Client: My target is a metal-sensitive transcriptional regulator, with this sequence: MTSSTKKTQDKTQLPRPNRDLLIKRLNRIVGQVSGITRMVEEEKYSGDILNQVAAARSALDALGLILLEQQTQDCIAQALKSGQGDEAAAQLMQVVKKVRG

The starting design is a 94-residue minibinder: SLSPSQILTPAEAPIRKSGVPALKKLLPKLQKVYADLKAKKAKLEAEVAGASGEEGVFLRTDLHMTKSKIAWYKRIIDKIKRVIAETEALLRAQ

Here is the predicted structure of the unmutated complex.
């Protein structure tokens, strides 16, 4: 039984691509980390544990890219809308540095 | 041929015009990072090919993330190029 139809819209400064989707992804990651804890407690083979660690890292990275992509789109839109593109471009470069290759 | 639905409204053109120089200055910086990530991808591909077992697990994860970042930068670069081209075409049509 799911009850995720409630509106929790607020005026936070974060981009809101889908609050429920982000929470769902985070809950999945919590489950992955809990599973790693159990594997360590049960002294599972380290190769199997490392595979689960890599999966959890990938899930966090994917979440981070979703947030950063939305912020980048907002920065591009701000640069076009405000006519003060230098400030928006500088903000975008700070976001880009966080994505860091 | 041009249609009214394919051009900026008069209210949008001045706003987009003032933003284009900043986007043009930003574009080469993004293209540099994109090129660096493609070089990183090539290095990771070589390291993955030489790795085995547990050693390769994090290398494959890093490669996957690098590919995701490359796709992300390409989408942003392409959007900025499109916005610049559309804005300049609109201004020429005035």
């Amino acid at each position: 039984m799911t009850s995720s139809t409630k509106k929790t819209q607020d005026k936070t400064q974060l981009p809101r691509p889908n609050r429920d989707l982000l929470i769902k992804r985070l809950n999945r990651i919590v489950g992955q980390v809990s599973g790693i804890t159990r594997m360590v407690e049960e002294e599972k083979y380290s190769g199997d544990i490392l595979n689960q660690v890599a999966a959890a890292r990938s899930a966090l990275d994917a979440l981070g890219l979703i947030l950063l992509e939305q912020q980048t789109q907002d920065c591009i839109a701000q640069a076009l809308k405000s006519g003060q593109g230098d400030e928006a471009a500088a903000q975008l470069m700070q976001v880009v540095k966080k994505v860091r290759g | 041929s041009l249609s009214p639905s394919q051009i900026l409204t008069p209210a949008e053109a001045p706003i987009r015009k003032s933003g284009v120089p900043a986007l043009k200055k930003l574009l080469p910086k993004l293209q540099k990072v994109y090129a660096d990530l493609k070089a990183k991808k090539a290095k990771l591909e070589a390291e993955v090919a030489g790795a085995s077992g547990e050693e390769g697990v994090f290398l494959r994860t890093d490669l996957h993330m690098t590919k995701s970042k490359i796709a992300w930068y390409k989408r942003i670069i392409d959007k900025i190029k499109r916005v610049i081209a559309e804005t300049e075409a609109l201004l020429r049509a005035q």

How does it sit on the target?

Consultant: The structures and the effects on binding all come from computation, not measurement. Two binder helices lie against a mostly helical surface. The first sets L26 against target A89, L92 and M93, and pairs K25 with target D86. The second runs from target L50 to L80, with salt bridges from binder D62 to target R57 and from binder R75 to target E69.

Client: What does the mutation Y73→F do in the binder's second helix?

Consultant: The tyrosine rests on target V96 and hydrogen-bonds to its backbone. With phenylalanine, predicted affinity rises sharply, and this candidate becomes the parent sequence. The ring keeps target V96 and adds L68, while binder L23 and V33 gain contacts and L30 and E54 lose theirs. This nonpolar patch probably suits a plain ring, since a hydrogen bond may not repay the cost of burying a hydroxyl.

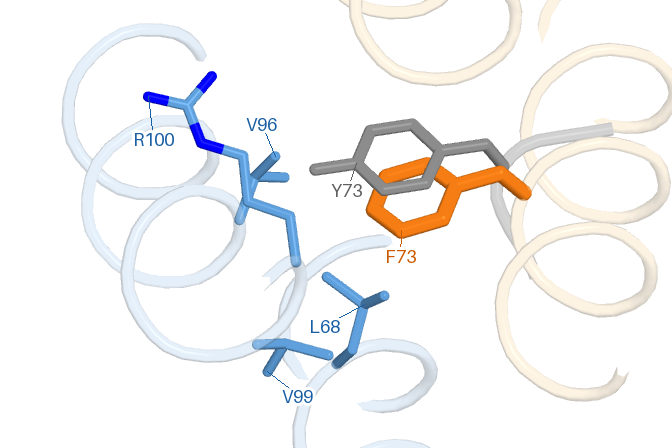
Y73→F beside target L68, V96, V99 and R100, with the old side chain gray, the new one orange and target residues blue. Here and below, any dashes link polar atoms that lie close in one sampled model; only those that persist from model to model count as bonds in the text.

Client: And L23→F, in the first helix?

Consultant: In the parent sequence, the leucine lies against target A79. The modelled interaction gets much weaker, so leucine stays. Phenylalanine meets target I76 instead, and the salt bridge from binder K25 to target D86 disappears. The bulky ring may shift how the helix sits.

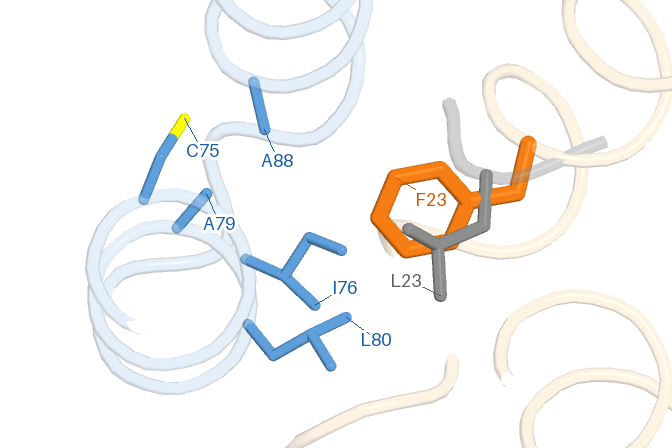
L23→F among target C75, I76, A79, L80 and A88.

Client: What about G19→M, one turn away?

Consultant: The glycine only grazes target A79. This candidate is strongly disfavored by the calculation. Methionine reaches target A79, L80 and G85, but binder L23 loses target A79, and binder A22 and K25 lose target D86. Glycine likely allows a close approach that a long side chain obstructs.

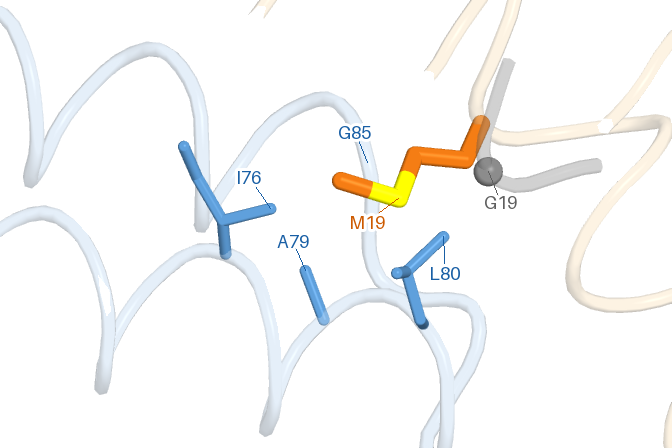
G19→M with target I76, A79, L80 and G85.

Client: How does K79→L fare?

Consultant: This second-helix lysine leans on target I76. Predicted affinity falls, and lysine is kept. Leucine touches the same residue, so the contacts don't explain the drop. Perhaps a long, charged side chain suits this spot near the polar target Q73.

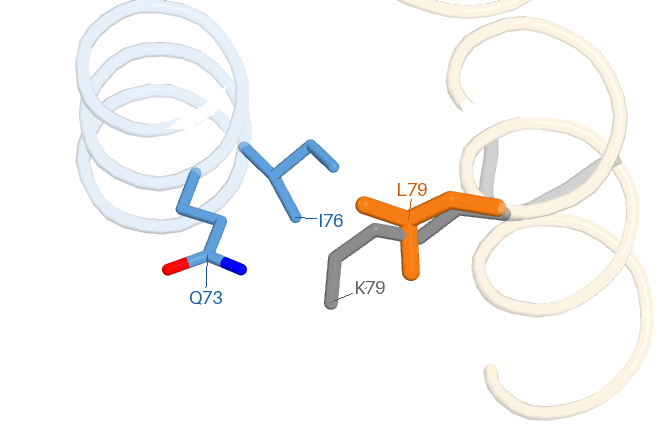
K79→L near target Q73 and I76.

Client: What happens with W72→A?

Consultant: The tryptophan, midway along the second helix, covers target L65, I66 and E69. The modelled interaction gets stronger, and the mutation joins Y73→F in the parent sequence. Alanine retains only target L65, but binder I76 now reaches target E69. Removing the large ring may let the helix settle more comfortably.

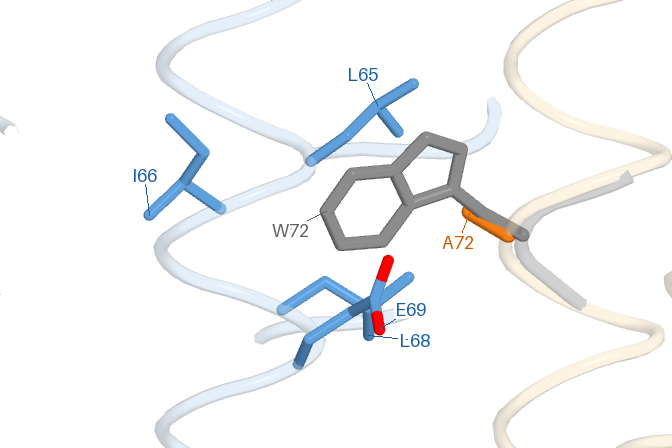
W72→A facing target L65, I66, L68 and E69.

Client: Does L37→M change anything?

Consultant: This first-helix leucine just brushes target R100. Predicted affinity holds about level, so the parent sequence stands. Methionine makes fuller contact with that arginine, but leaning on a flexible side chain near the target's end may be worth little.

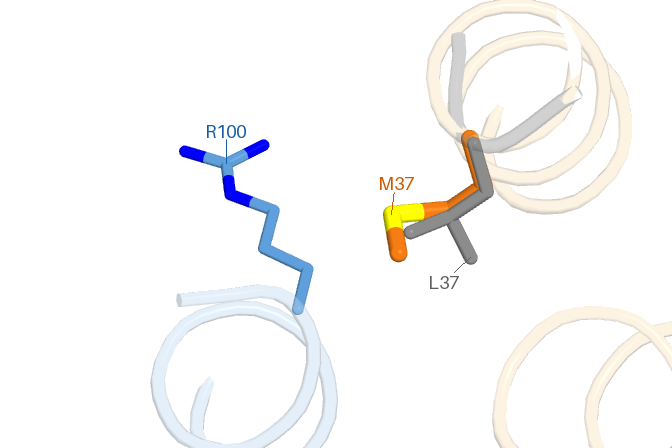
L37→M next to target R100.

Client: What of M65→A, in the second helix?

Consultant: The methionine lies across target S58 and D61. The calculation has no real preference, and methionine remains. Alanine hardly reaches target D61; binder F58 gains target V53, while binder K69 slips off target L65. The methionine's contact with this polar patch seems dispensable.

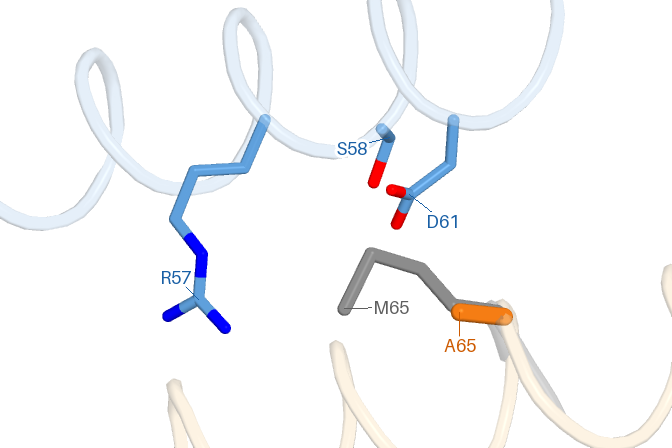
M65→A opposite target R57, S58 and D61.

Client: And M65→T at the same position?

Consultant: Again the mutation replaces a methionine touching target S58 and D61. The modelled interaction is about as strong as before, so nothing is carried forward. Threonine hydrogen-bonds to target D61, while binder E54 loses its hydrogen bond to target Y45. The new bond may simply replace one with water.

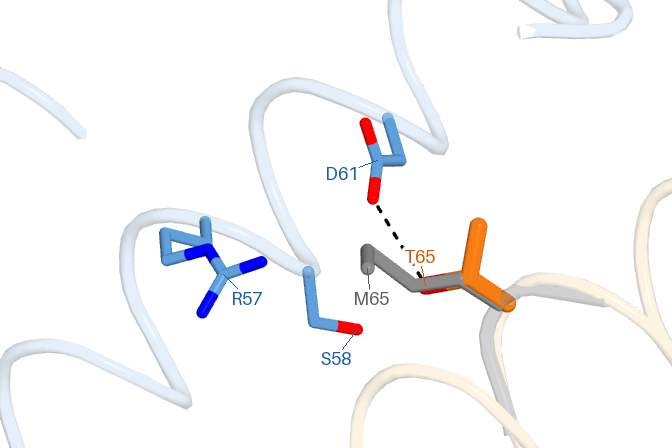
M65→T with target R57, S58 and D61.

Client: How about S18→R?

Consultant: The serine, in the first helix, makes glancing contact with target G83 in a loop. Predicted affinity is essentially unchanged, and serine stays. Arginine finds no lasting partner and probably points into solvent, although elsewhere binder K79 picks up target Q73.

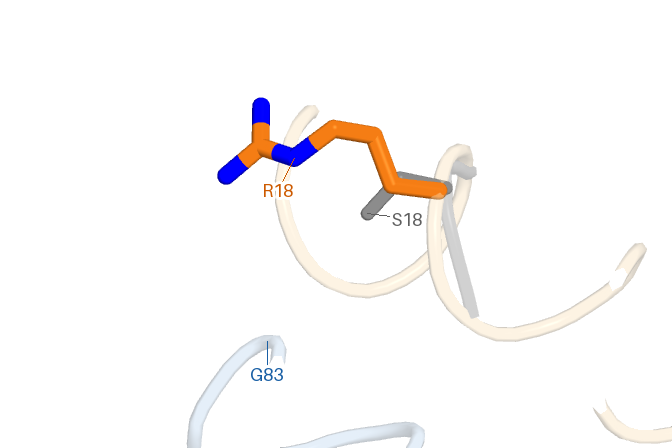
S18→R near target G83.

Client: What does the calculation make of A72→V?

Consultant: The parent sequence's alanine touches target L65. Valine is neither favored nor disfavored, so alanine is retained. The new side chain contacts target L65 and E69, while binder I76 loses target E69 and binder F58 loses target A54. There appears to be room for a small branched residue, though tryptophan fits less well.

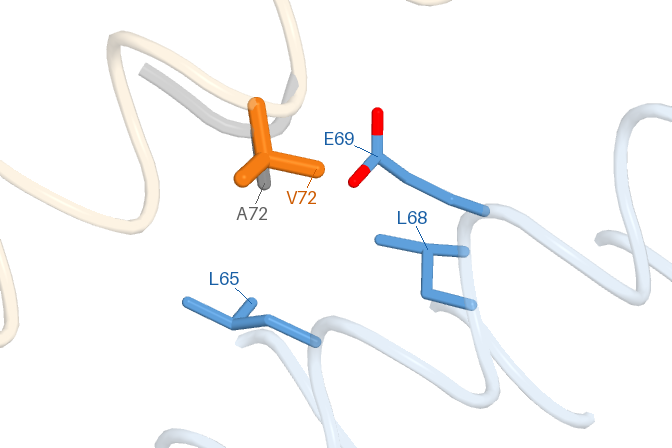
A72→V facing target L65, L68 and E69.

Client: And S1→N, at the binder's N-terminus?

Consultant: That serine sits in a loop with no consistent target contact. Predicted affinity barely moves, and the candidate is set aside. Asparagine skims target K81, and binder K69 comes to rest on target R100. The chain end is probably too mobile to contribute much.

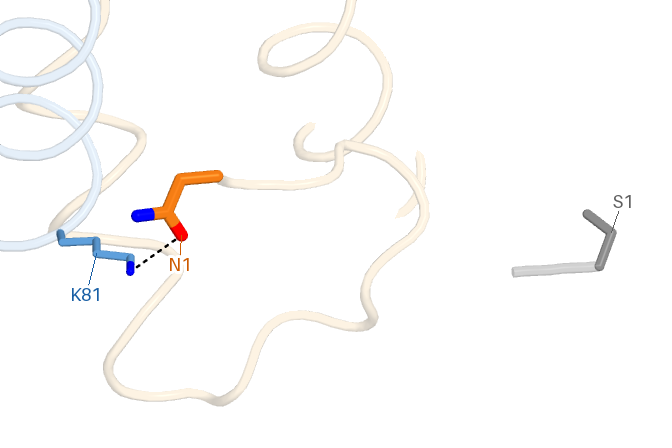
S1→N near target K81, with the old binder laid onto the new pose.

Client: What comes of K79→R?

Consultant: The lysine sits against target I76. Modelled binding stays much the same, as does the parent sequence. Arginine keeps that contact and hydrogen-bonds to target Q73, but binder I76 loses target E69, and binder E54 lies near the like-charged target D48. Taken with the leucine result, this suggests a preference for a long, positive side chain.

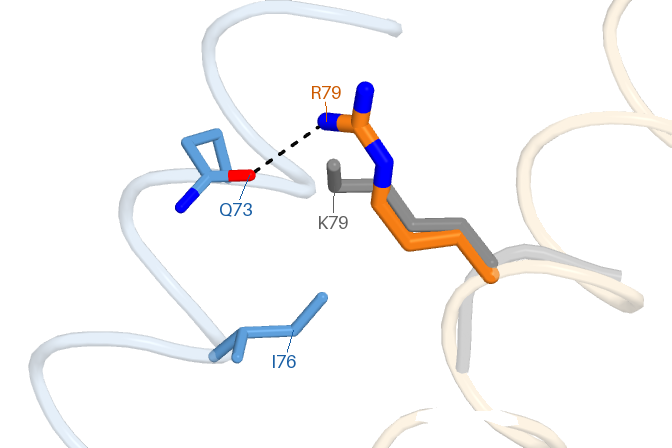
K79→R beside target Q73 and I76.

Client: And the opposite exchange a turn earlier, R75→K?

Consultant: The arginine forms a salt bridge with target E69. The calculation rates the two about equally, leaving arginine in place. Lysine preserves the bridge and lies against that glutamate, while binder I76 loses touch with it. Either positive group seems to serve.

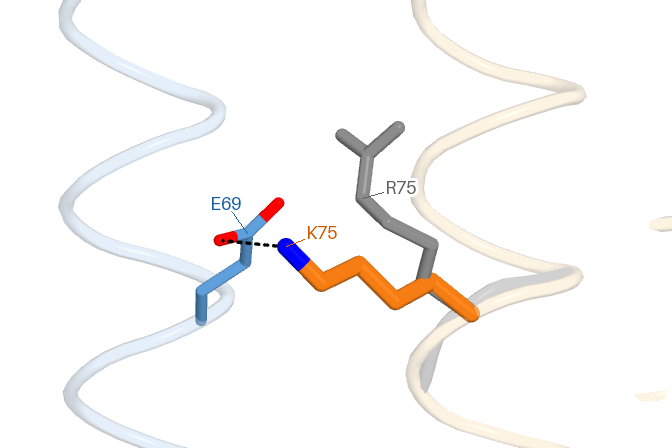
R75→K opposite target E69.

Client: How does E54→Y turn out?

Consultant: This glutamate, early in the second helix, touches and hydrogen-bonds to target Y45. There is no clear change in predicted affinity, so it stays. Tyrosine maintains both interactions and adds target G47, probably too far toward the rim of the interface to matter.

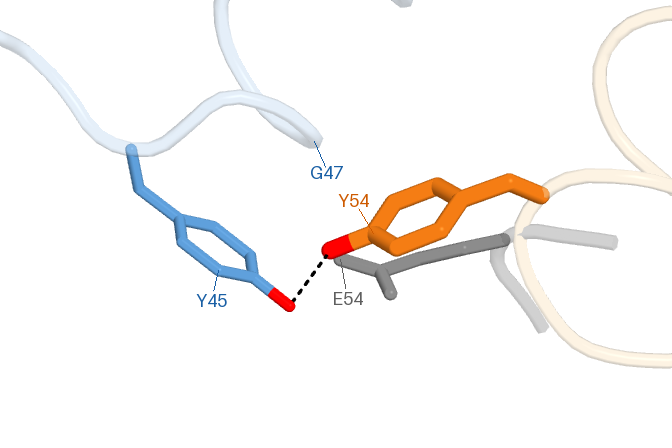
E54→Y with target Y45 and G47.

Client: What about I15→L?

Consultant: The isoleucine, in the first helix, rests on target K81 and S82. The modelled interaction holds steady, and the mutation is not adopted. Leucine makes only light contacts along target A79 to G83, which suggests that snug packing here is not essential.

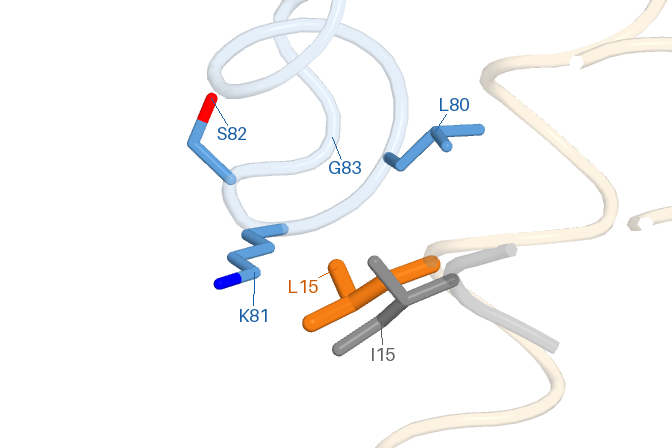
I15→L alongside target L80, K81, S82 and G83.

Client: What does L23→R do?

Consultant: The leucine's partner is target A79. Predicted affinity falls, so the parent sequence is unaltered. Arginine scarcely meets target A79 and L80; binder I15 loses target K81 and S82, and binder L26 loses target L92. Like phenylalanine, it may be too large for the space, and it also brings charge to a nonpolar patch.

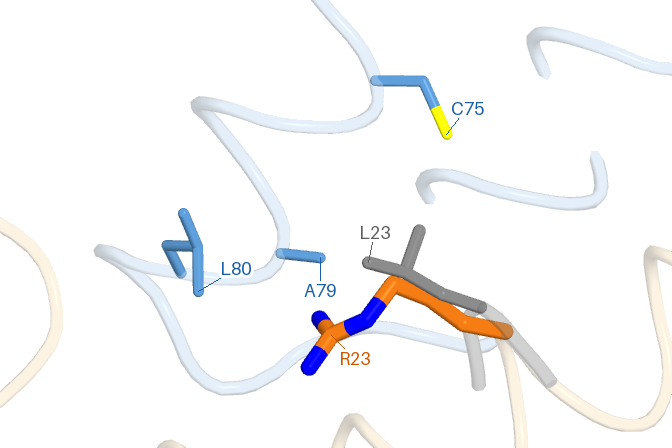
L23→R among target C75, A79 and L80.

Client: And E54→M?

Consultant: The glutamate has its contact and hydrogen bond with target Y45. The calculation is largely indifferent, and glutamate is kept. Methionine gives up target Y45 and touches target G47 instead. With three quite different side chains faring alike, this position probably contributes little.

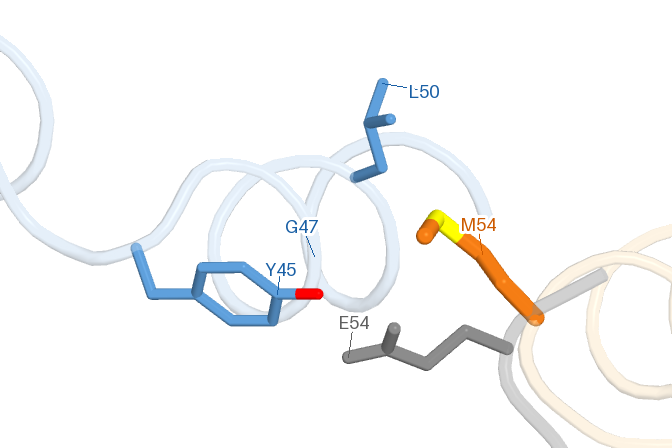
E54→M near target Y45, G47 and L50.

Client: Which design comes out best overall?

Consultant: The one carrying W72→A + Y73→F. Its predicted affinity is far above that of the starting design, and its interface is modelled with confidence. Its sequence is: SLSPSQILTPAEAPIRKSGVPALKKLLPKLQKVYADLKAKKAKLEAEVAGASGEEGVFLRTDLHMTKSKIAAFKRIIDKIKRVIAETEALLRAQ

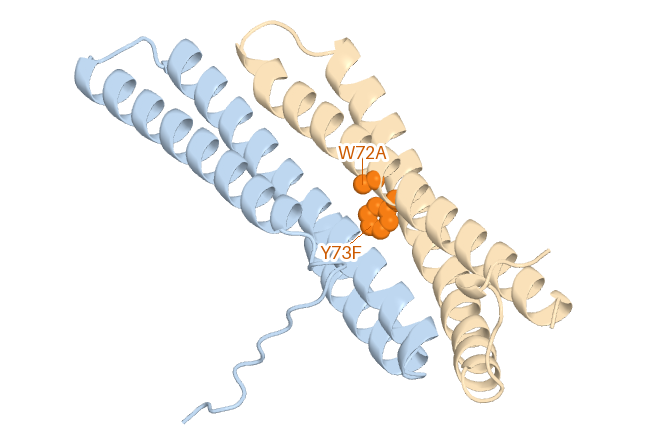
The whole final complex, with the target pale blue, the binder pale orange and the side chains from W72→A + Y73→F as orange spheres.

Client: So what does this target want from a binder?

Consultant: The predictions favor a nonpolar core whose side chains fit the available space. On the binder's second helix, that means phenylalanine rather than tyrosine at 73, against target L68 and V96, and a small residue such as alanine or valine at 72, over target L65. On the first helix, they favor glycine at 19 and leucine at 23, both facing target A79. Binder L26, I76, I80 and V83 extend the modelled core, though no candidate tests them.

Around it, lysine and arginine do equally well at binder 75, opposite target E69, and at binder 79, near target Q73 and I76. The salt bridges from binder K25, D62 and K69 to target D86, R57 and D61 are present in the model but also untested. Binder positions 1, 15, 18, 37, 54 and 65 tolerate the substitutions tried, without gain.

The calculation disfavors extra bulk at binder 19 and 23, tryptophan at 72, the ring hydroxyl at 73 and leucine in place of the charge at 79. An added contact alone is a poor guide to predicted affinity, especially when it comes at the expense of its neighbors' contacts.